A binder at this site faced a mixed chemical problem: exposed valines offered nonpolar surface to bury, but among them lay charged side chains and backbone groups that need water or a polar partner. The target was the beta subunit of methionine–tRNA ligase from Desulfovibrio, possibly just one domain of it. All structures and binding changes described here were computational predictions, not observations.

Target sequence: ALQQEAPAEKAPKAAPAAEGQSGEISFDQFKAVEMRAGTVVVAEKHPNADRILRLEIDFDEGQPRQILSGLADYYKPEELVGKQVIAVLNLAPRKIRGLMSNGMVLTAEKDGKLSVLTPAAPVPNGSQIA

Starting binder, a 79-residue miniprotein: GEEEEEEEEEEIRRKILEIRKILKGDPEIGQRISQLYRYYRRNRSNSYYAEIFKRELKLLLKNLPEDIARRVLKIFGIQ

Structure prediction before any mutation:
């Protein structure tokens, strides 16, 4: 029997159906994730976590954001300073070994190789990702 | 106001061109230093970022020939 036999006259519940159908997301779900480009202005090892770098990233918000990222096995700090990266900005803050993280740097990872995502050419800090 | 902001932008542009000239052989590093300088210049009244700029600049220059690194540091008055 096929689904949808009675969409019924009234609006269906949105959230469970969207997640359960085929792994597809709605455009509104995609838009709910705030992603922007920013410049790494500070990069250093997390003082209490060997695999984590502490980054301060300028998204043109008046102050840089502190974001903790599991990049230490793949990048030395000097490789990231001055680079533009892409991050999710609207994740709930997380505390990791005594320091707060206010976002998530996007990376591509496969087969033990990891690379941070960067714009193909320099863009203004705070540029929206779509 | 506008005249002061325009003068500051011109100074930033001049230094970025100087950095690019010195770092022709490493254009990616030149771009990254330029991004740091723009950030530092706009935040130079905050002593934390003045010290951070010096530290981060030296990290970026760490693997470059000593004469190139010294010329870049001289642009910013750093020993």
């Amino acid at each position: 029997a096929l689904q949808q036999e009675a969409p019924a006259e009234k609006a269906p519940k949105a959230a469970p159906a969207a997640e359960g159908q085929s792994g597809e997301i709605s455009f509104d779900q995609f838009k709910a994730v705030e992603m922007r480009a920013g410049t790494v202005v500070v990069a250093e090892k997390h003082p209490n976590a060997d695999r984590i770098l502490r980054l301060e990233i300028d998204f043109d918000e008046g102050q840089p954001r502190q974001i903790l990222s599991g990049l230490a096995d793949y990048y030395k700090p000097e490789e990231l300073v001055g680079k533009q990266v892409i991050a999710v900005l609207n994740l709930a803050p997380r505390k990791i070994r005594g320091l707060m993280s206010n976002g998530m740097v996007l990376t591509a990872e496969k087969d033990g190789k990891l690379s941070v995502l960067t714009p193909a050419a320099p863009v203004p800090n705070g540029s929206q990702i779509a | 106001g506008e005249e002061e902001e325009e003068e500051e932008e011109e100074e930033i542009r001049r230094k970025i061109l100087e950095i690019r000239k010195i770092l022709k052989g490493d254009p990616e590093i030149g771009q990254r230093i330029s991004q740091l300088y723009r950030y530092y210049r706009r935040n130079r009244s905050n002593s934390y970022y003045a010290e951070i700029f010096k530290r981060e600049l030296k990290l970026l220059l760490k693997n470059l020939p000593e004469d190139i690194a010294r010329r870049v540091l001289k642009i910013f008055g750093i020993q």

The binder met the target with its second and third helices. Each design was compared with the baseline, the best sequence so far, which was initially this one.

The first design put tryptophan in place of the binder's Tyr49 and was disfavored by the calculation. The tyrosine, on the third helix, had hydrogen-bonded to target Glu56 and rested against Pro64. Tryptophan is bulkier and lacks the hydroxyl, which may have mattered, but the variant could not be placed with confidence.

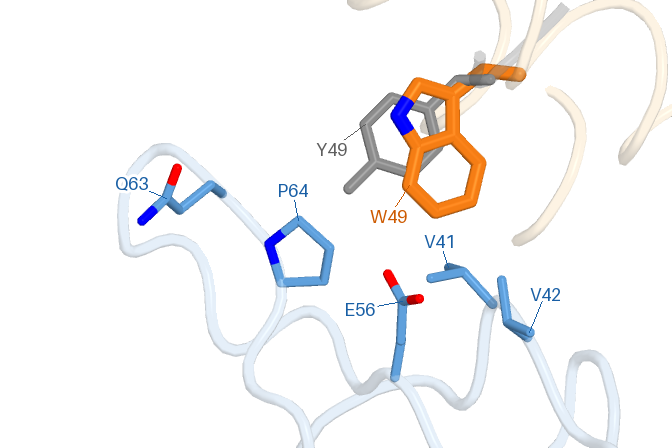
Tryptophan in place of Tyr49 near target Glu56, Gln63 and Pro64, with the old side chain gray, the new one orange and target residues blue. Each close-up shows one of several predicted models, with close polar atoms joined by dashes; the text follows the consensus of the predictions, so the two can differ.

Methionine in place of Leu36, on the second helix, brought a predicted loss. Leucine had covered the target's Val41 and Val81. No reliable binding geometry emerged, so it was only an inference that these valines suited a compact, branched partner better than a long, flexible one.

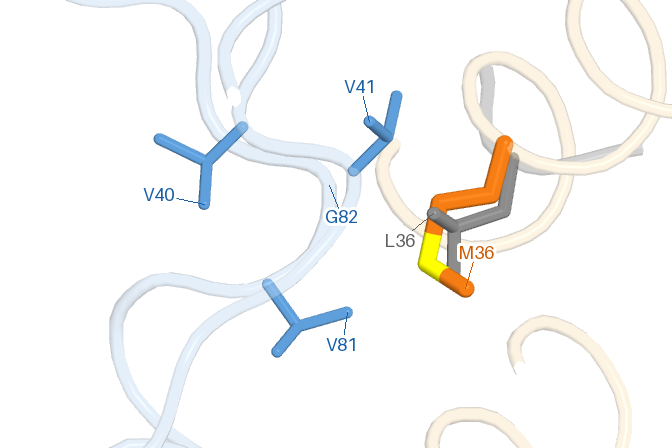
Methionine in place of Leu36, overlaid on the earlier pose, near target Val41 and Val81.

With phenylalanine in place of Leu60, the design was disfavored. This third-helix leucine had also touched target Val81. The edit preserved nonpolar character, but a rigid ring may have needed too much room; the modelled complex was too uncertain to tell.

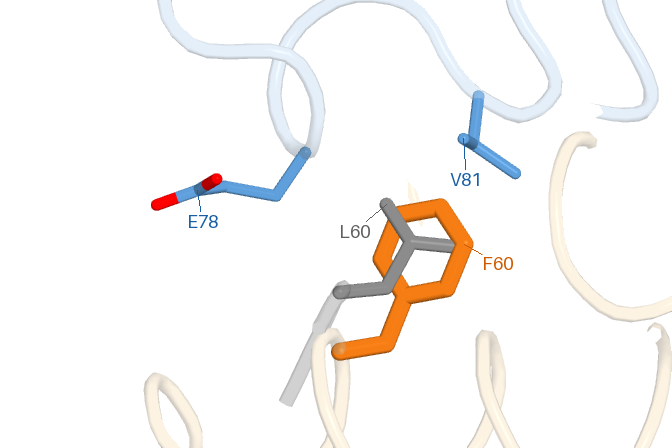
Phenylalanine in place of Leu60, near target Glu78 and Val81.

Asparagine in place of Arg55 gave a predicted loss. From the third helix, arginine had formed a salt bridge with target Glu44. Asparagine has neither the charge nor the reach for that, a plausible explanation, although this variant's placement was also unreliable.

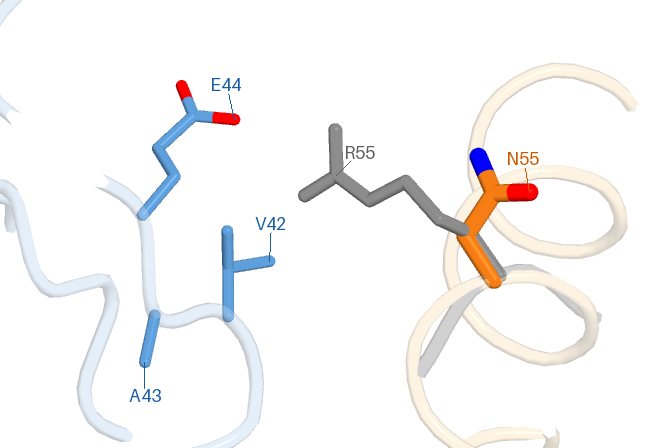
Asparagine in place of Arg55, overlaid on the earlier pose, near target Val42, Ala43 and Glu44.

The calculation disfavored aspartate in place of Leu59, on the same helix. Leucine had lain against target Glu78, whose side chain has a hydrocarbon stem beneath its charge. Aspartate would offer less nonpolar surface and might repel the carboxylate, but no trustworthy structure showed this.

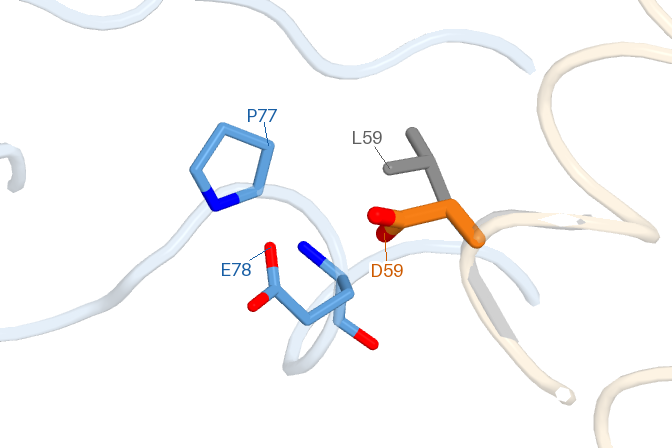
Aspartate in place of Leu59, overlaid on the earlier pose, near target Pro77 and Glu78.

Lysine in place of Arg42, on the second helix, produced a large predicted gain. Neither side chain touched the target consistently. Elsewhere, binder Tyr48 lost its hydrogen bond to target Glu56, Tyr49 left Pro64, and Arg55 lost its bridge to Glu44. These contacts did not explain the result. The design with Lys42 became the baseline.

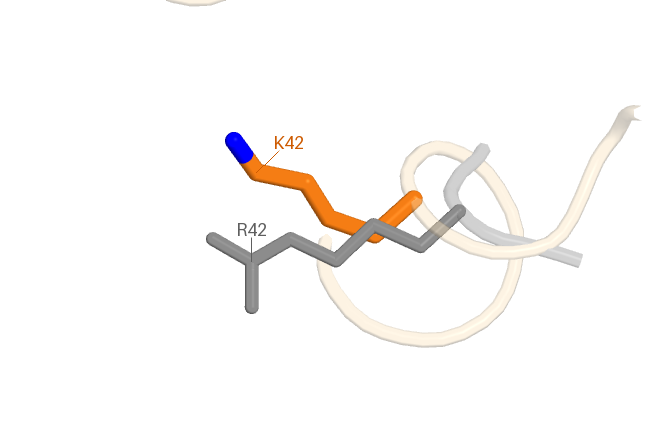
Lysine in place of Arg42, with no target residue close enough to draw.

Arginine in place of Tyr48, on the third helix, was strongly disfavored. In this baseline the tyrosine had no persistent target contact, and arginine only grazed target Glu56. The binder's own Glu56 gained contact with target Val81, but neither change accounted for such an outcome.

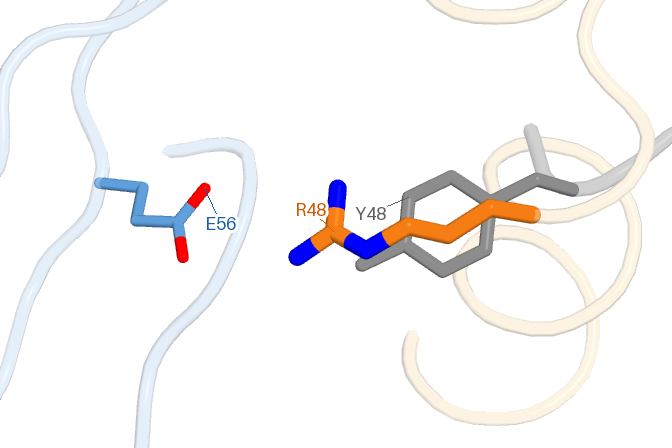
Arginine in place of Tyr48, near target Glu56.

Next came methionine in place of Gln35, on the second helix, and a large predicted loss. Both side chains lay against target Gln84, but methionine lacked the amide's ability to form good hydrogen bonds. The wider interface also shifted. Binder Tyr48 and Tyr49 gained hydrogen bonds, while Tyr40 left target Val41, Leu59 left Pro77, and binder Glu56 lost its bond to the Ala43 backbone. New hydrogen bonds alone were evidently a poor guide.

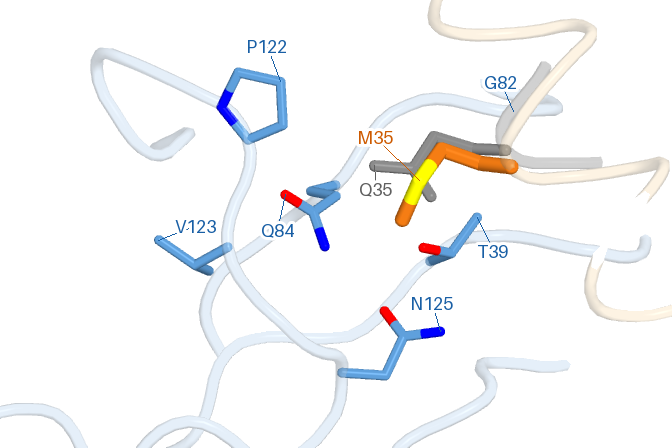
Methionine in place of Gln35, near target Thr39, Gly82 and Gln84.

Glutamate in place of Arg32 was heavily disfavored by the calculation. This second-helix arginine had hydrogen-bonded to the backbone of target Glu78, Glu79 and Val81 while lying along Gly82 and Lys83. Backbone carbonyls need donors, and glutamate would instead present negative charge beside acidic residues. That mismatch was a likely cause, though the variant had no dependable bound structure.

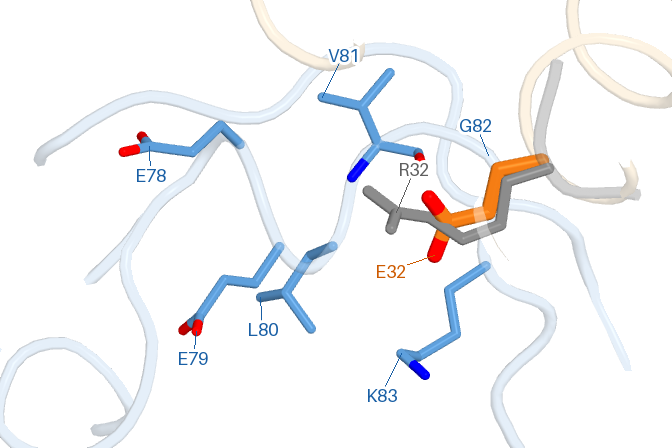
Glutamate in place of Arg32, overlaid on the earlier pose, near the target stretch from Glu78 to Lys83.

Asparagine in place of Gln35 was favored. Shortening the side chain by one carbon exchanged contact with target Gln84 for a hydrogen bond to the Gly82 backbone. Together with the methionine result, this suggested that the position suited a short polar group able to meet the main chain. Asn35 joined Lys42 in the baseline.

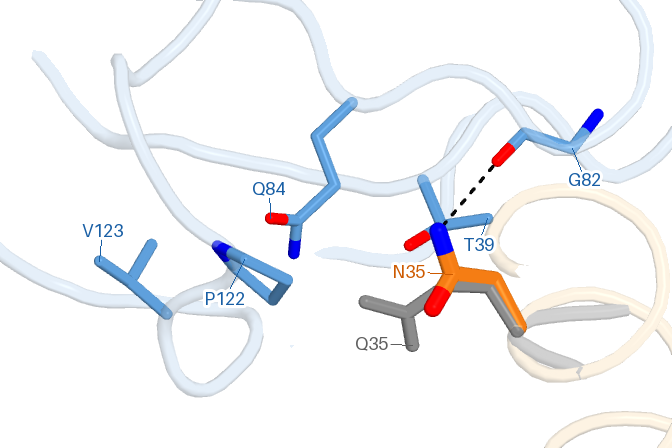
Asparagine in place of Gln35, near target Thr39, Gly82 and Gln84.

On this new baseline, arginine in place of Tyr48 gave a large predicted loss. Neither residue made lasting contact with the target, so the interface offered no explanation.

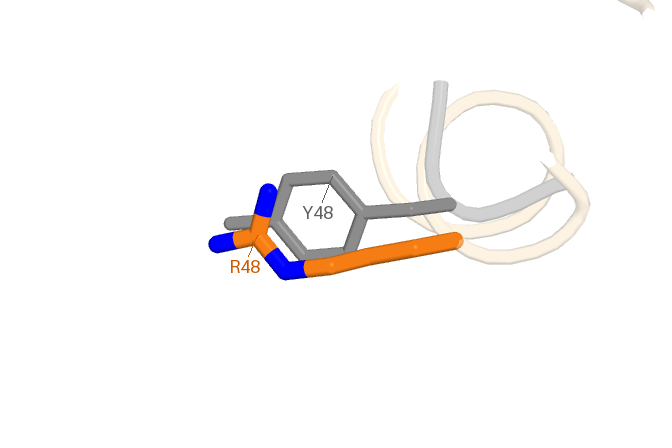
Arginine in place of Tyr48, with no target residue close enough to draw.

Valine in place of Tyr39, on the second helix, yielded a predicted gain. Tyrosine had spanned target Val41, Asp58 and Pro64; valine kept Val41 and Asp58 and met the target's Thr39 instead of Pro64. Binder Lys42 now formed a salt bridge with target Asp60, and Tyr48 settled against target Glu56 with a hydrogen bond. Binder Tyr40 lost its hold on Val41, and Leu59 left Val81. Perhaps removing the ring let the helices seat more favorably. Val39 was carried forward with Asn35 and Lys42.

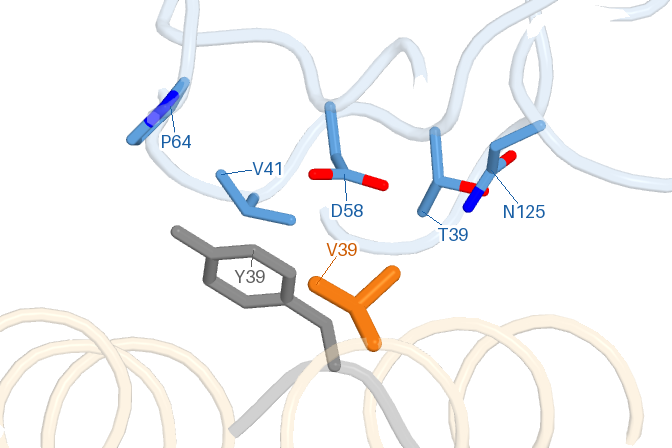
Valine in place of Tyr39, near target Thr39, Val41, Asp58 and Pro64.

Glutamine in place of Arg70 left the prediction essentially unchanged. Neither side chain on this fourth helix engaged the target consistently, so the charge seemed dispensable. The baseline stayed as it was.

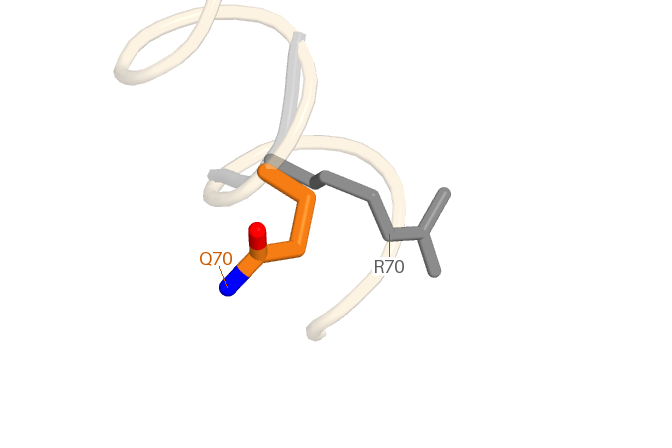
Glutamine in place of Arg70, with no target residue close enough to draw.

Lysine in place of the binder's Glu56, on the third helix, was disfavored. Glutamate had touched target Val42 and hydrogen-bonded to the Ala43 backbone. Lysine retained Val42 and reached Val81, while binder Leu60 lost contact with that same valine. The backbone bond also disappeared, probably because lysine cannot accept a hydrogen from a backbone NH, and the new contacts apparently did not compensate.

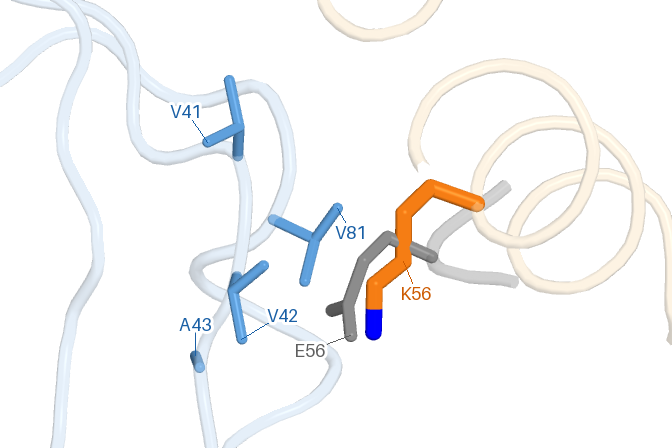
Lysine in place of binder Glu56, near target Val42, Ala43 and Val81.

Valine in place of Ile16 was neutral in the calculation. This conservative edit lay on the first helix, where neither residue had a regular target partner, and it was not kept.

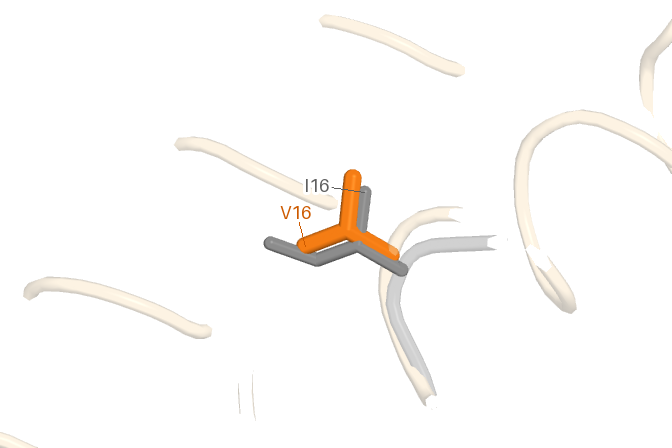
Valine in place of Ile16, with no target residue close enough to draw.

Arginine in place of Tyr48, now alongside Val39, was strongly disfavored. Here tyrosine had hydrogen-bonded to target Glu56 and touched Pro64. Arginine made a salt bridge with that glutamate but approached the like-charged target Arg54, and binder Glu56 lost its contacts with Val42 and Ala43. Repulsion may have contributed, yet could not explain the earlier losses without it. Tyrosine possibly also supported the binder's own structure.

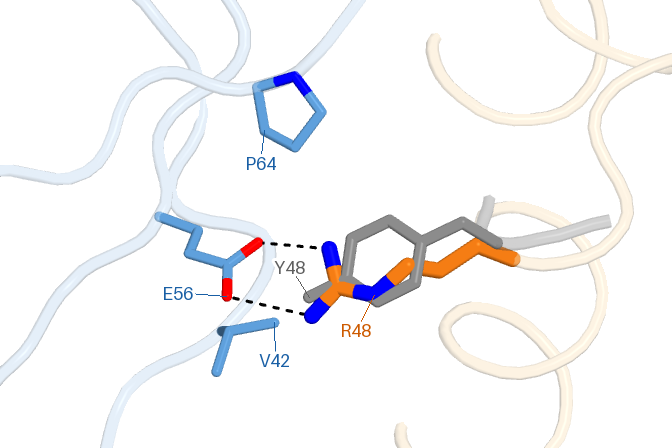
Arginine in place of Tyr48, near target Val42, Glu56 and Pro64.

Isoleucine in place of Leu59 led to a predicted loss. Leucine had rested against target Pro77 and Glu78, whereas its isomer only brushed Glu78. The bridge from binder Lys42 to Asp60 and the bond from binder Glu56 to Ala43 also vanished. Considered with the aspartate edit, this suggested that the position needed both leucine's nonpolar surface and its shape, which branches farther from the backbone.

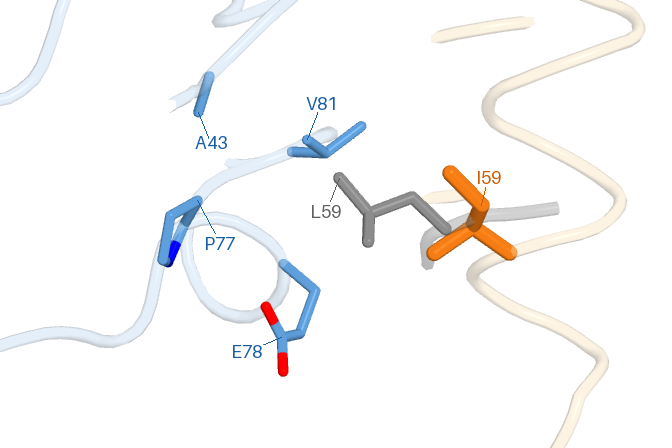
Isoleucine in place of Leu59, near target Pro77 and Glu78.

Histidine in place of Ile52, on the third helix, caused a large predicted loss. Isoleucine had covered target Val41 and Val42, but histidine touched only Val42. Binder Tyr48 gained a hydrogen bond to target Arg54 but left Pro64, and Tyr49 lost its interactions with Asp58 and Gln63. A flat, polar ring was probably a poor match for the valines and may have unsettled the neighboring tyrosines.

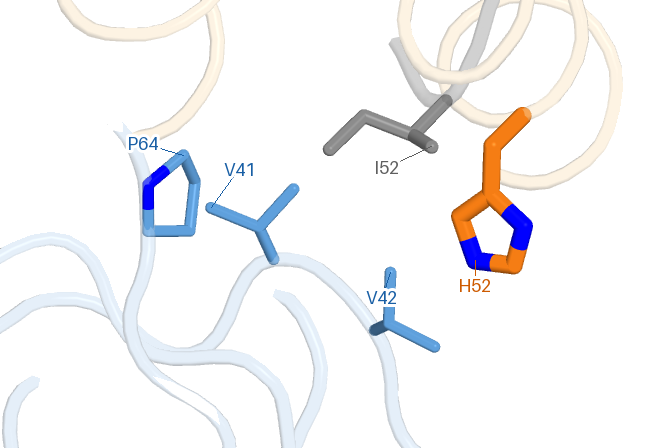
Histidine in place of Ile52, near target Val41, Val42 and Pro64.

The best design overall therefore carried Asn35, Val39 and Lys42, all on the second helix. It was strongly favored over the starting binder, and its interface was predicted with confidence.

Final binder: GEEEEEEEEEEIRRKILEIRKILKGDPEIGQRISNLYRVYRKNRSNSYYAEIFKRELKLLLKNLPEDIARRVLKIFGIQ

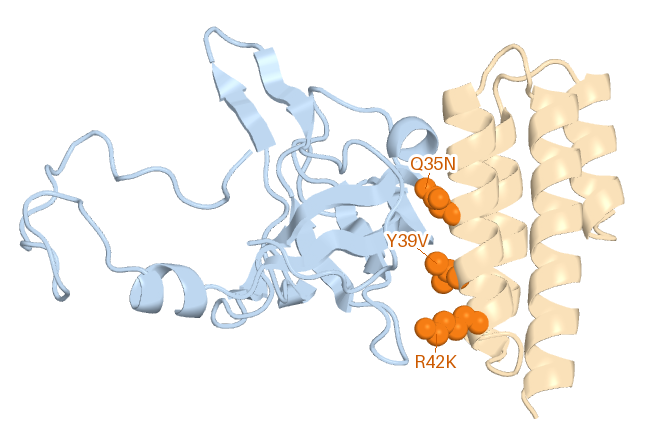
The final complex, with the target pale blue, the binder pale orange and the side chains that differ from the start as orange spheres.

For this target, the predictions favored branched nonpolar side chains over Val41, Val42 and Val81, supplied by binder Leu36, Val39, Ile52 and Leu60, with Leu59 against Pro77 and Glu78. They also favored polar partners for the target's backbone: binder Arg32 at Glu78, Glu79 and Val81, Asn35 at Gly82, and Glu56 at Ala43. Around this core, binder Tyr48 and Tyr49 hydrogen-bonded to target Glu56 and Asp58 while covering Pro64, and Lys42 paired with Asp60, although its advantage appeared before that bridge did. Binder Glu28 and Lys62 formed salt bridges with target Lys83 and Glu78, but were never varied.

The predictions argued against reversing the charge at binder positions 32 or 56, arginine at 48, methionine at 35 or 36, histidine at 52, and larger rings at 39, 49 or 60. At position 59, even leucine's isomer was disfavored, so shape appeared to matter as well as chemical class.